An antibody Fv against an HTH hxlR-type domain-containing protein

The target, an HTH hxlR-type domain-containing protein: MTIACTTGQHSDHDVYAAQCPCRAMLDLLANKWSALAIGALEEGPLRFGELQRCLQGVSPKVLTQTLRRLETFGFLDRTVIPAVPLHVEYSLTELGRSAAVPLGQLRSWVEENVDRSAAVQPCAGD

The starting Fv: VH: QVQLVQSGAEVKKPGSSVKVSCKASGYLSDESLLSWVRQAPGQGLEWMGRIFPPDMSTNYAQKFQGRVTITADKSTSTAYMELSSLRSEDTAVYYCARMELSGDPEELRDYWGQGTTVTVSS VL: QSVLTQPPSASGTPGQRVTISCSGSSSNIGRDGANWYQQLPGTAPKLLIYDDDDRPRGVPDRFSGSKSGTSASLAISGLQSEDEADYYCAADDSSLPELVFGGGIKLTVL

The two are predicted to dock like this:
């Protein structure tokens, strides 16, 4: 479903328009941690600690902010599980799973092409 | 910071009921779980059941199914445990416990009431 | 006979490392892991370890937990006299379903 911009003279969404709300979604999804978090959740729900271990190098503060934004935009659900101990699981929404497709293609392209970049030396793990 | 204060000791006759209250400082959050655990004199811990305030769903240990009712009142931040058809073996200290998510990242916090002694004797 | 089995007692001397065990099954520890509670004499229990190896804020890092298959372990390093307490393992059991406690283990510090 296409959501039209209501603040300008746009008939549909335009990522090249600076004030279009789709820019905020693009900013979120273009963020490294957002893309990696969506990717990590493709195979099922994860707890915060499992996400942090998967997303090597992310700080707890950054991961928290990333997950909150992804939830706010409707890409993931945060579910409190009434077990003992009480815990939280993160899972992709239908929208999140649809976004995972293009993001997965981007990650695969990067992994396949990193050695062709003049700015990135032969990979040693970073 | 969170304190759980339980109602006072009770002496009951066999066949009667007891209702123990557990009041939390503050309110019952949507990210908390309330449990009841008892301990007979000289014995170990025994889980009785729990309530999840967001939907008020309950889960009771099979041993107490049909005799225990756990409720919560968000407006007073108070949980209740009622145990019916009391027997002498129900003599125990009854604890309420609150488990909640807090902090950043989502840390787990655990709070216990002081315990309520219930004595069942003829 | 408790669903989770713990030895009735253990002992150690100050400064030593003590490991206490909890045996369960595939419907409890093997599926959802274990939690550990400490109960000092005359007091309410307190959560010591959750999800096998996580510590709530305020629990010293000399307390550690682990799981192997259907069994859980609590290790206490640098044993102190104030560690003298009862220790209970606990786990959700999917077959009942309910939370179950082990029978408890009395730790004596000599």
């Amino acid at each position: 479903m296409t959501i039209a911009c209501t603040t300008g003279q746009h008939s549909d969404h335009d990522v090249y328009a600076a004030q279009c709300p789709c820019r905020a979604m693009l900013d979120l999804l273009a963020n490294k941690w957002s893309a990696l978090a969506i990717g990590a959740l493709e195979e099922g729900p994860l707890r915060f600690g499992e996400l942090q271990r998967c997303l090597q190098g992310v700080s707890p503060k950054v991961l928290t902010q990333t997950l909150r934004r992804l939830e706010t935009f409707g890409f993931l659900d945060r579910t409190v599980i009434p077990a003992v101990p009480l815990h939280v699981e993160y899972s992709l929404t239908e929208l999140g799973r649809s976004a995972a497709v293009p993001l997965g293609q981007l990650r695969s392209w990067v992994e396949e092409n990193v050695d062709r970049s003049a700015a990135v030396q032969p990979c040693a793990g970073d | 910071q969170v304190q759980l204060v339980q109602s006072g000791a009770e002496v009951k006759k066999p066949g009667s009921s007891v209702k123990v209250s557990c009041k939390a400082s503050g309110y019952l959050s949507d990210e908390s779980l309330l449990s009841w655990v008892r301990q007979a004199p000289g014995q170990g811990l025994e889980w009785m059941g729990r309530i999840f305030p967001p939907d008020m769903s309950t889960n009771y240990a099979q041993k107490f199914q049909g005799r225990v009712t756990i409720t919560a009142d968000k407006s007073t931040s108070t949980a209740y445990m009622e145990l019916s058809s009391l027997r002498s073996e129900d003599t125990a200290v009854y604890y309420c416990a609150r488990m909640e998510l807090s902090g950043d990242p989502e840390e787990l916090r655990d709070y216990w009431g002081q315990g309520t002694t219930v004595t069942v004797s003829s | 006979q408790s669903v989770l089995t713990q030895p009735p007692s253990a002992s150690g001397t100050p400064g030593q490392r003590v490991t206490i065990s909890c045996s369960g099954s595939s419907s409890n520890i093997g599926r959802d892991g274990a939690n550990w509670y400490q109960q000092l004499p005359g007091t309410a229990p307190k959560l010591l370890i959750y999800d096998d190896d996580d510590r709530p804020r305020g629990v010293p890092d000399r307390f550690s937990g682990s799981k192997s298959g259907t069994s859980a372990s609590l290790a206490i390093s640098g044993l102190q006299s104030e560690d003298e307490a009862d220790y209970y393992c606990a786990a959700d059991d999917s077959s009942l379903p309910e939370l179950v406690f082990g029978g408890g283990i009395k730790l004596t510090v000599l």

The site centres on a largely hydrophobic target loop, Pro82 to Leu86, and its flanking strands, with Arg47 and Arg78 supplying positive charge. Binder residues carry H: or L: for the heavy or light chain and are numbered sequentially along each; target residues have no prefix. All structures and binding effects here are computed, not measured. Each variant is compared with its parent, the best design so far.

The model output for H:p.Pro105Thr, in CDR-H3, is improved binding, and the change is kept. Proline lies against Phe48 and Pro60, whereas threonine touches only Pro60. Nearby, the H:Gly103 backbone gains a hydrogen bond to Arg68, H:Leu101 trades Val80 for His87, and H:Asp104 stops packing against Thr64. Removing the proline ring may let the loop settle more comfortably.

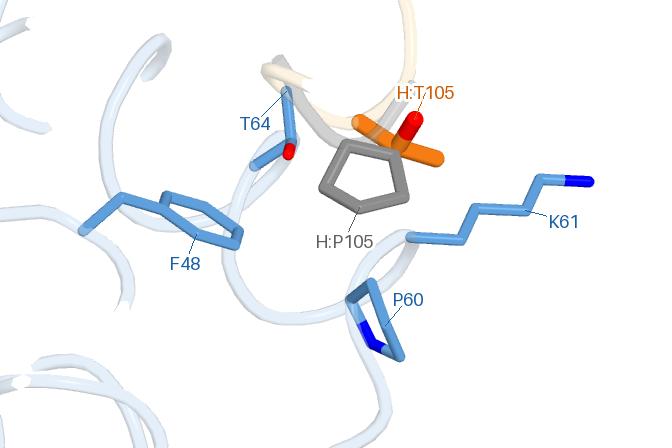
H:p.Pro105Thr, with the old side chain gray, the new one orange, and target residues Phe48, Pro60, Lys61 and Thr64 blue. The close-ups each come from a single predicted structure, whose polar contacts are dashed; the text follows the consensus of the predictions, so the two can differ.

With H:p.Arg50Met, in CDR-H2, the binder likely ranks alongside the parent, which stays. Methionine keeps arginine's packing against Pro82 but loses its hydrogen bond to that backbone. H:Leu33 picks up Ala83, and the bond from H:Gly103 to Arg68 goes. Neither hydrogen bond appears essential.

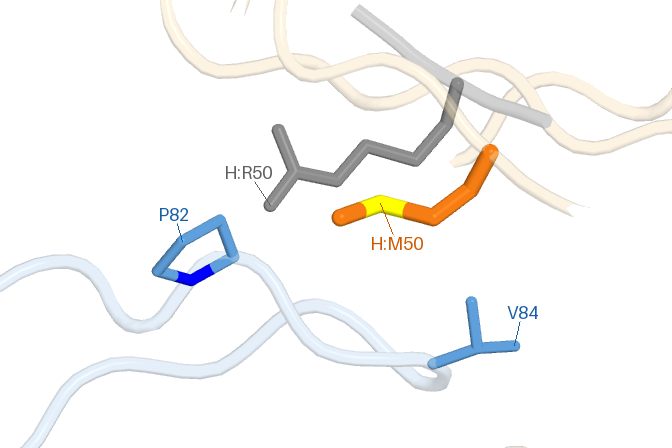
H:p.Arg50Met beside Pro82 and Val84.

H:p.Leu33Asp, in CDR-H1, is predicted to leave the Fv a far weaker binder. Leucine rests against Pro82, Val84 and Leu86; with aspartate, the complex cannot be modelled reliably. Burying a carboxylate among these nonpolar side chains is probably costly.

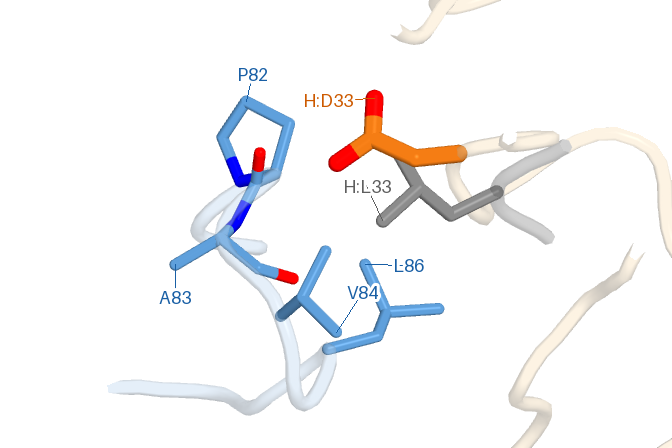
H:p.Leu33Asp laid onto the parent's pose, with Pro82, Ala83, Val84 and Leu86.

Against the target, the CDR-H3 variant H:p.Leu101Trp is expected to perform far worse than the parent. Leucine contacts Leu86 and His87, while tryptophan meets His87 and Val88, and H:Glu106 loses Val88. New contacts elsewhere, including a salt bridge from L:Asp53 to Arg53, do not compensate. The indole may be too bulky for leucine's place beside Leu86.

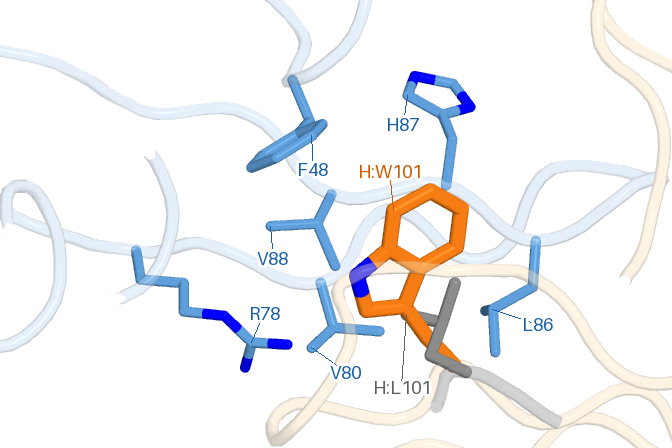
H:p.Leu101Trp among target residues including Leu86, His87 and Val88.

For L:p.Asn35Met, in CDR-L1, the model gives essentially unaltered binding, so asparagine stays. Both side chains touch Pro85, and methionine also reaches Val84. The extra nonpolar contact brings no evident benefit.

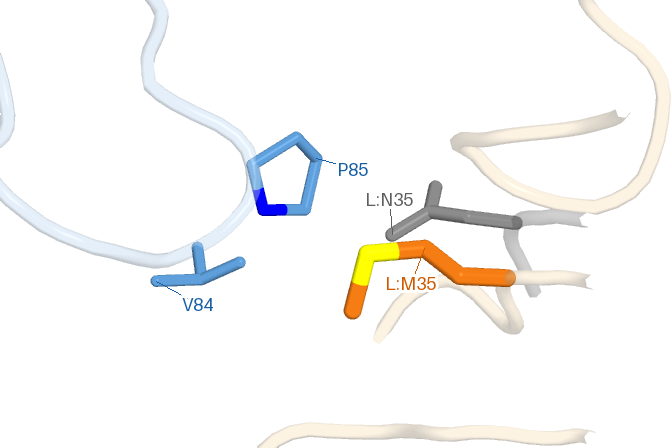
L:p.Asn35Met next to Val84 and Pro85.

With H:p.Glu106Phe, in CDR-H3, the binder likely ranks below the parent. Glutamate forms a salt bridge with Arg78 and a hydrogen bond to Tyr90, while lying against Phe48 and Val88. Phenylalanine keeps Phe48 and finds Pro60 and Thr64, but that packing apparently cannot replace the polar interactions.

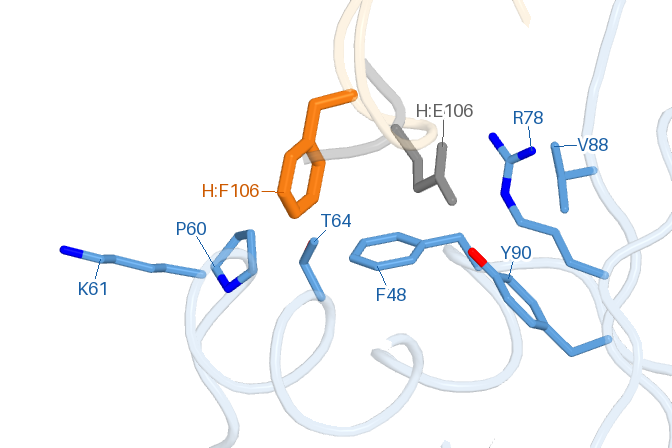
H:p.Glu106Phe with target residues including Phe48, Pro60, Thr64, Arg78 and Tyr90.

H:p.Glu100Phe, also in CDR-H3, leaves a much weaker binder in the prediction. Glutamate only grazes Leu86, yet the phenylalanine variant has no dependable placement on the target. The contacts do not explain this; an effect on loop shape is one possibility.

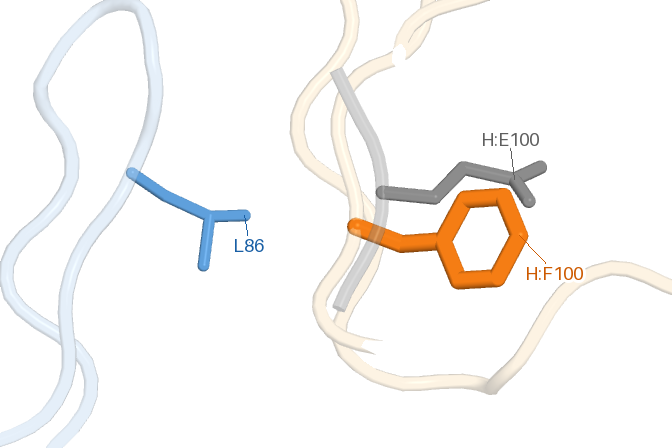
H:p.Glu100Phe near Leu86.

The H:p.Leu33Lys variant is computed to perform far worse than the parent. Leucine's fit against Pro82, Val84 and Leu86 gives way to an uncertain pose. A positive charge fares as a negative one does, which suggests that this patch needs a nonpolar partner.

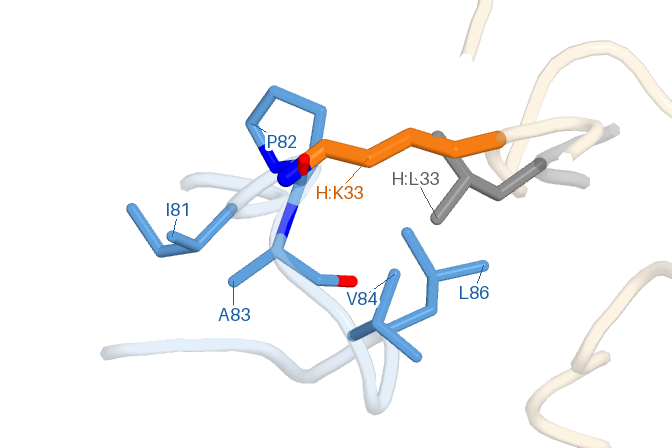
H:p.Leu33Lys superposed on the parent's pose, with Ile81, Pro82, Ala83, Val84 and Leu86.

The model output for H:p.Leu33Tyr is severely impaired binding. Again, no trustworthy arrangement replaces leucine's contacts with the target loop. Tyrosine is neutral, so charge cannot be the whole explanation: the position seems to select for leucine's size and shape as well as its hydrophobicity.

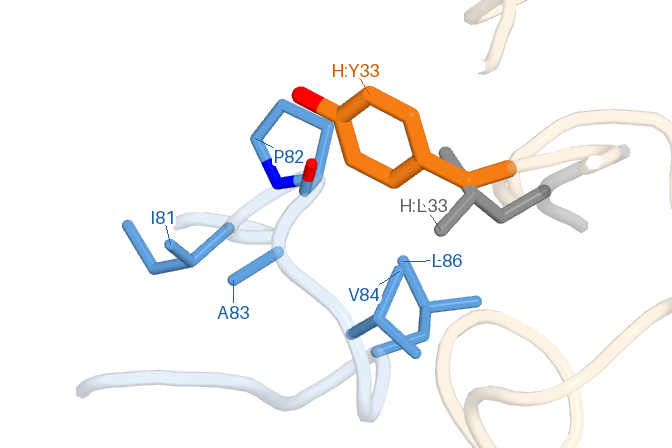
H:p.Leu33Tyr overlaid on the parent's pose, with Ile81, Pro82, Ala83, Val84 and Leu86.

With H:p.Leu101Tyr, the binder likely falls below the parent. Tyrosine retains Leu86 and His87, adding Val88 and a hydrogen bond to the Leu86 backbone. However, H:Met99 loses Val84, H:Glu106 loses Val88 and H:Leu108 loses Leu86. The larger residue seems to gain its contacts at its neighbours' expense.

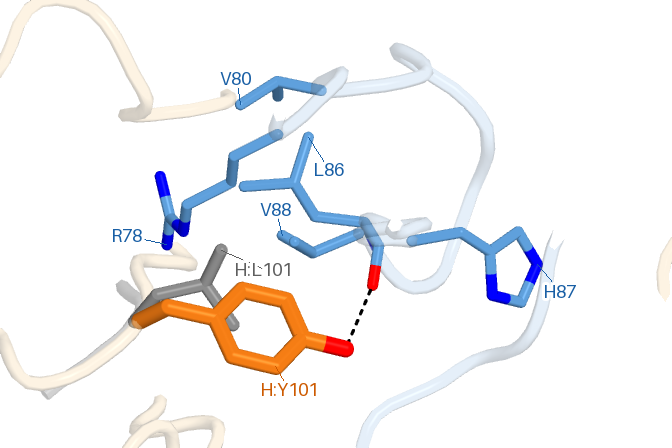
H:p.Leu101Tyr beside Arg78, Val80, Leu86, His87 and Val88.

H:p.Leu101Arg is predicted to make the Fv a weaker binder. Arginine also bonds to the Leu86 backbone, and it packs against Leu86 and Val88, giving up His87. H:Glu106 and H:Leu108 lose the same contacts as with tyrosine, and H:Gly103 loses Arg68. Crowding would fit tryptophan, tyrosine and arginine alike.

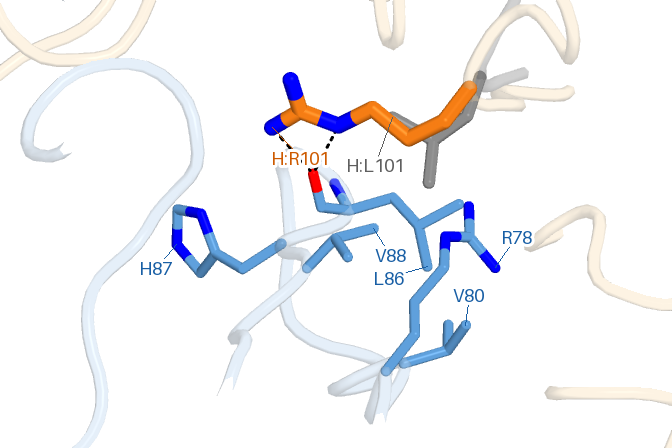
H:p.Leu101Arg beside Arg78, Val80, Leu86, His87 and Val88.

Against the target, the CDR-H1 variant H:p.Glu31Tyr is expected to do worse than the parent. Tyrosine preserves the contact with Val80 but forfeits glutamate's salt bridge to Arg78. Contacts also shift along the target loop, but as with H:Glu106, the simplest reading is that Arg78 favors acidic partners.

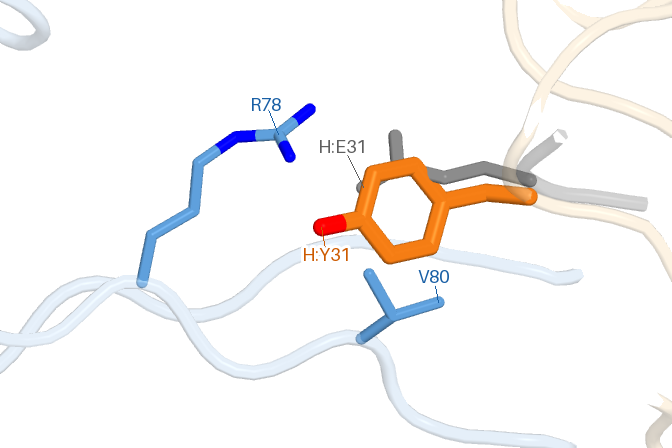
H:p.Glu31Tyr with Arg78 and Val80.

For H:p.Leu108Ser, in CDR-H3, the model reports greatly impaired binding. Leucine sits against Leu86, and with serine the Fv cannot be placed with confidence. A small polar side chain probably leaves this hydrophobic surface poorly covered.

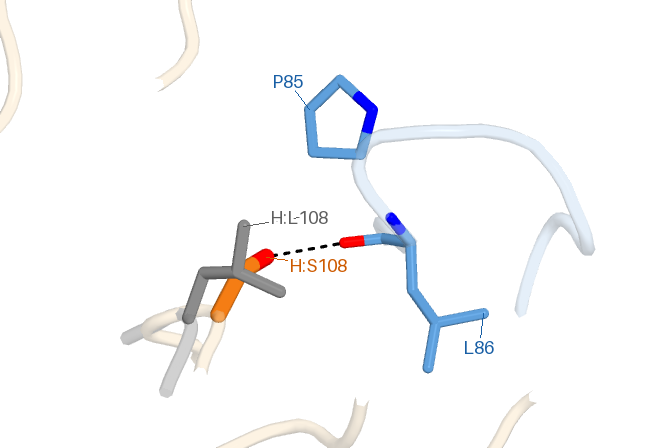
H:p.Leu108Ser near Pro85 and Leu86.

With H:p.Met99Phe, in CDR-H3, the binder likely ranks above the parent, and the change is carried forward with H:Thr105. Phenylalanine touches Val84 and Pro85, as methionine does, but H:Ser35, H:Arg50 and the framework residue H:Trp47 now close around Val84 too. The rigid ring may help form a snugger pocket. H:Leu101 loses His87 and H:Glu106 loses Val88, so those losses alone are unlikely to explain the results at H:Leu101.

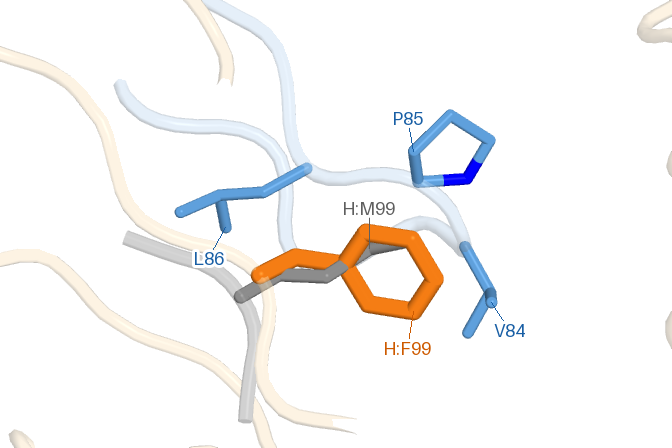
H:p.Met99Phe with Val84, Pro85 and Leu86.

L:p.Asp53Tyr, in CDR-L2, is predicted to leave the Fv a stronger binder than this new parent, and it is kept. Aspartate's salt bridge with Arg53, on a target helix, is replaced by tyrosine packing against the same residue. Aromatic rings pair well with arginine, and in this variant L:Asp54 forms a salt bridge with Arg53, so the arginine may benefit from having both kinds of partner.

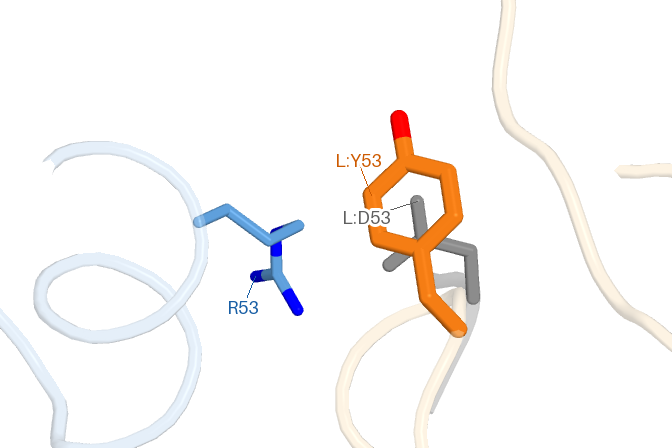
L:p.Asp53Tyr beside Arg53.

The best design overall is H:p.Pro105Thr/H:p.Met99Phe/L:p.Asp53Tyr. It is predicted to bind far better than the starting Fv, although confidence in its modelled interface is only moderate.

Its sequence: VH: QVQLVQSGAEVKKPGSSVKVSCKASGYLSDESLLSWVRQAPGQGLEWMGRIFPPDMSTNYAQKFQGRVTITADKSTSTAYMELSSLRSEDTAVYYCARFELSGDTEELRDYWGQGTTVTVSS VL: QSVLTQPPSASGTPGQRVTISCSGSSSNIGRDGANWYQQLPGTAPKLLIYDDYDRPRGVPDRFSGSKSGTSASLAISGLQSEDEADYYCAADDSSLPELVFGGGIKLTVL

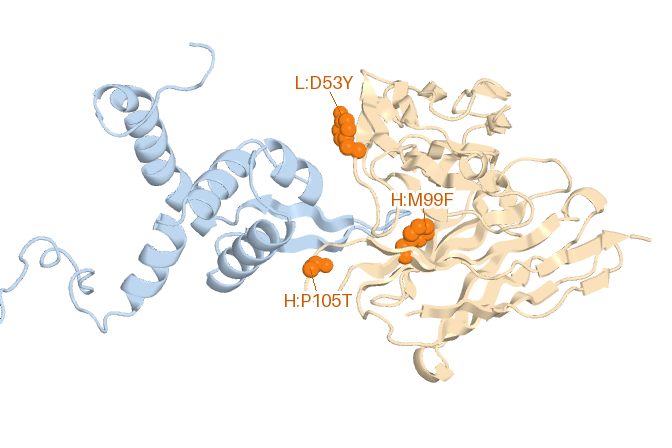
The whole final complex, with the target pale blue, the binder pale orange, and side chains that differ from the start as orange spheres.

The predictions favor, above all, a close nonpolar fit around the target loop from Pro82 to Leu86. That means leucine at H:33, H:101 and H:108, and phenylalanine at H:99 against Val84 and Pro85. Around this core they favor acidic partners for the target's arginines: H:Glu31 and H:Glu106 pair with Arg78, and the latter also reaches Arg68 and Tyr90. L:Asp32 and L:Asp51 meet Arg47 in the final model, though no variant tests them. Tyrosine is preferred to aspartate at L:53, and threonine to proline at H:105, while H:50 and L:35 accept methionine without gain.

The changes to avoid, on these predictions, are charge or an aromatic ring at H:33, larger side chains at H:101, a small polar residue at H:108, and aromatic replacements for the glutamates at H:31, H:100 and H:106.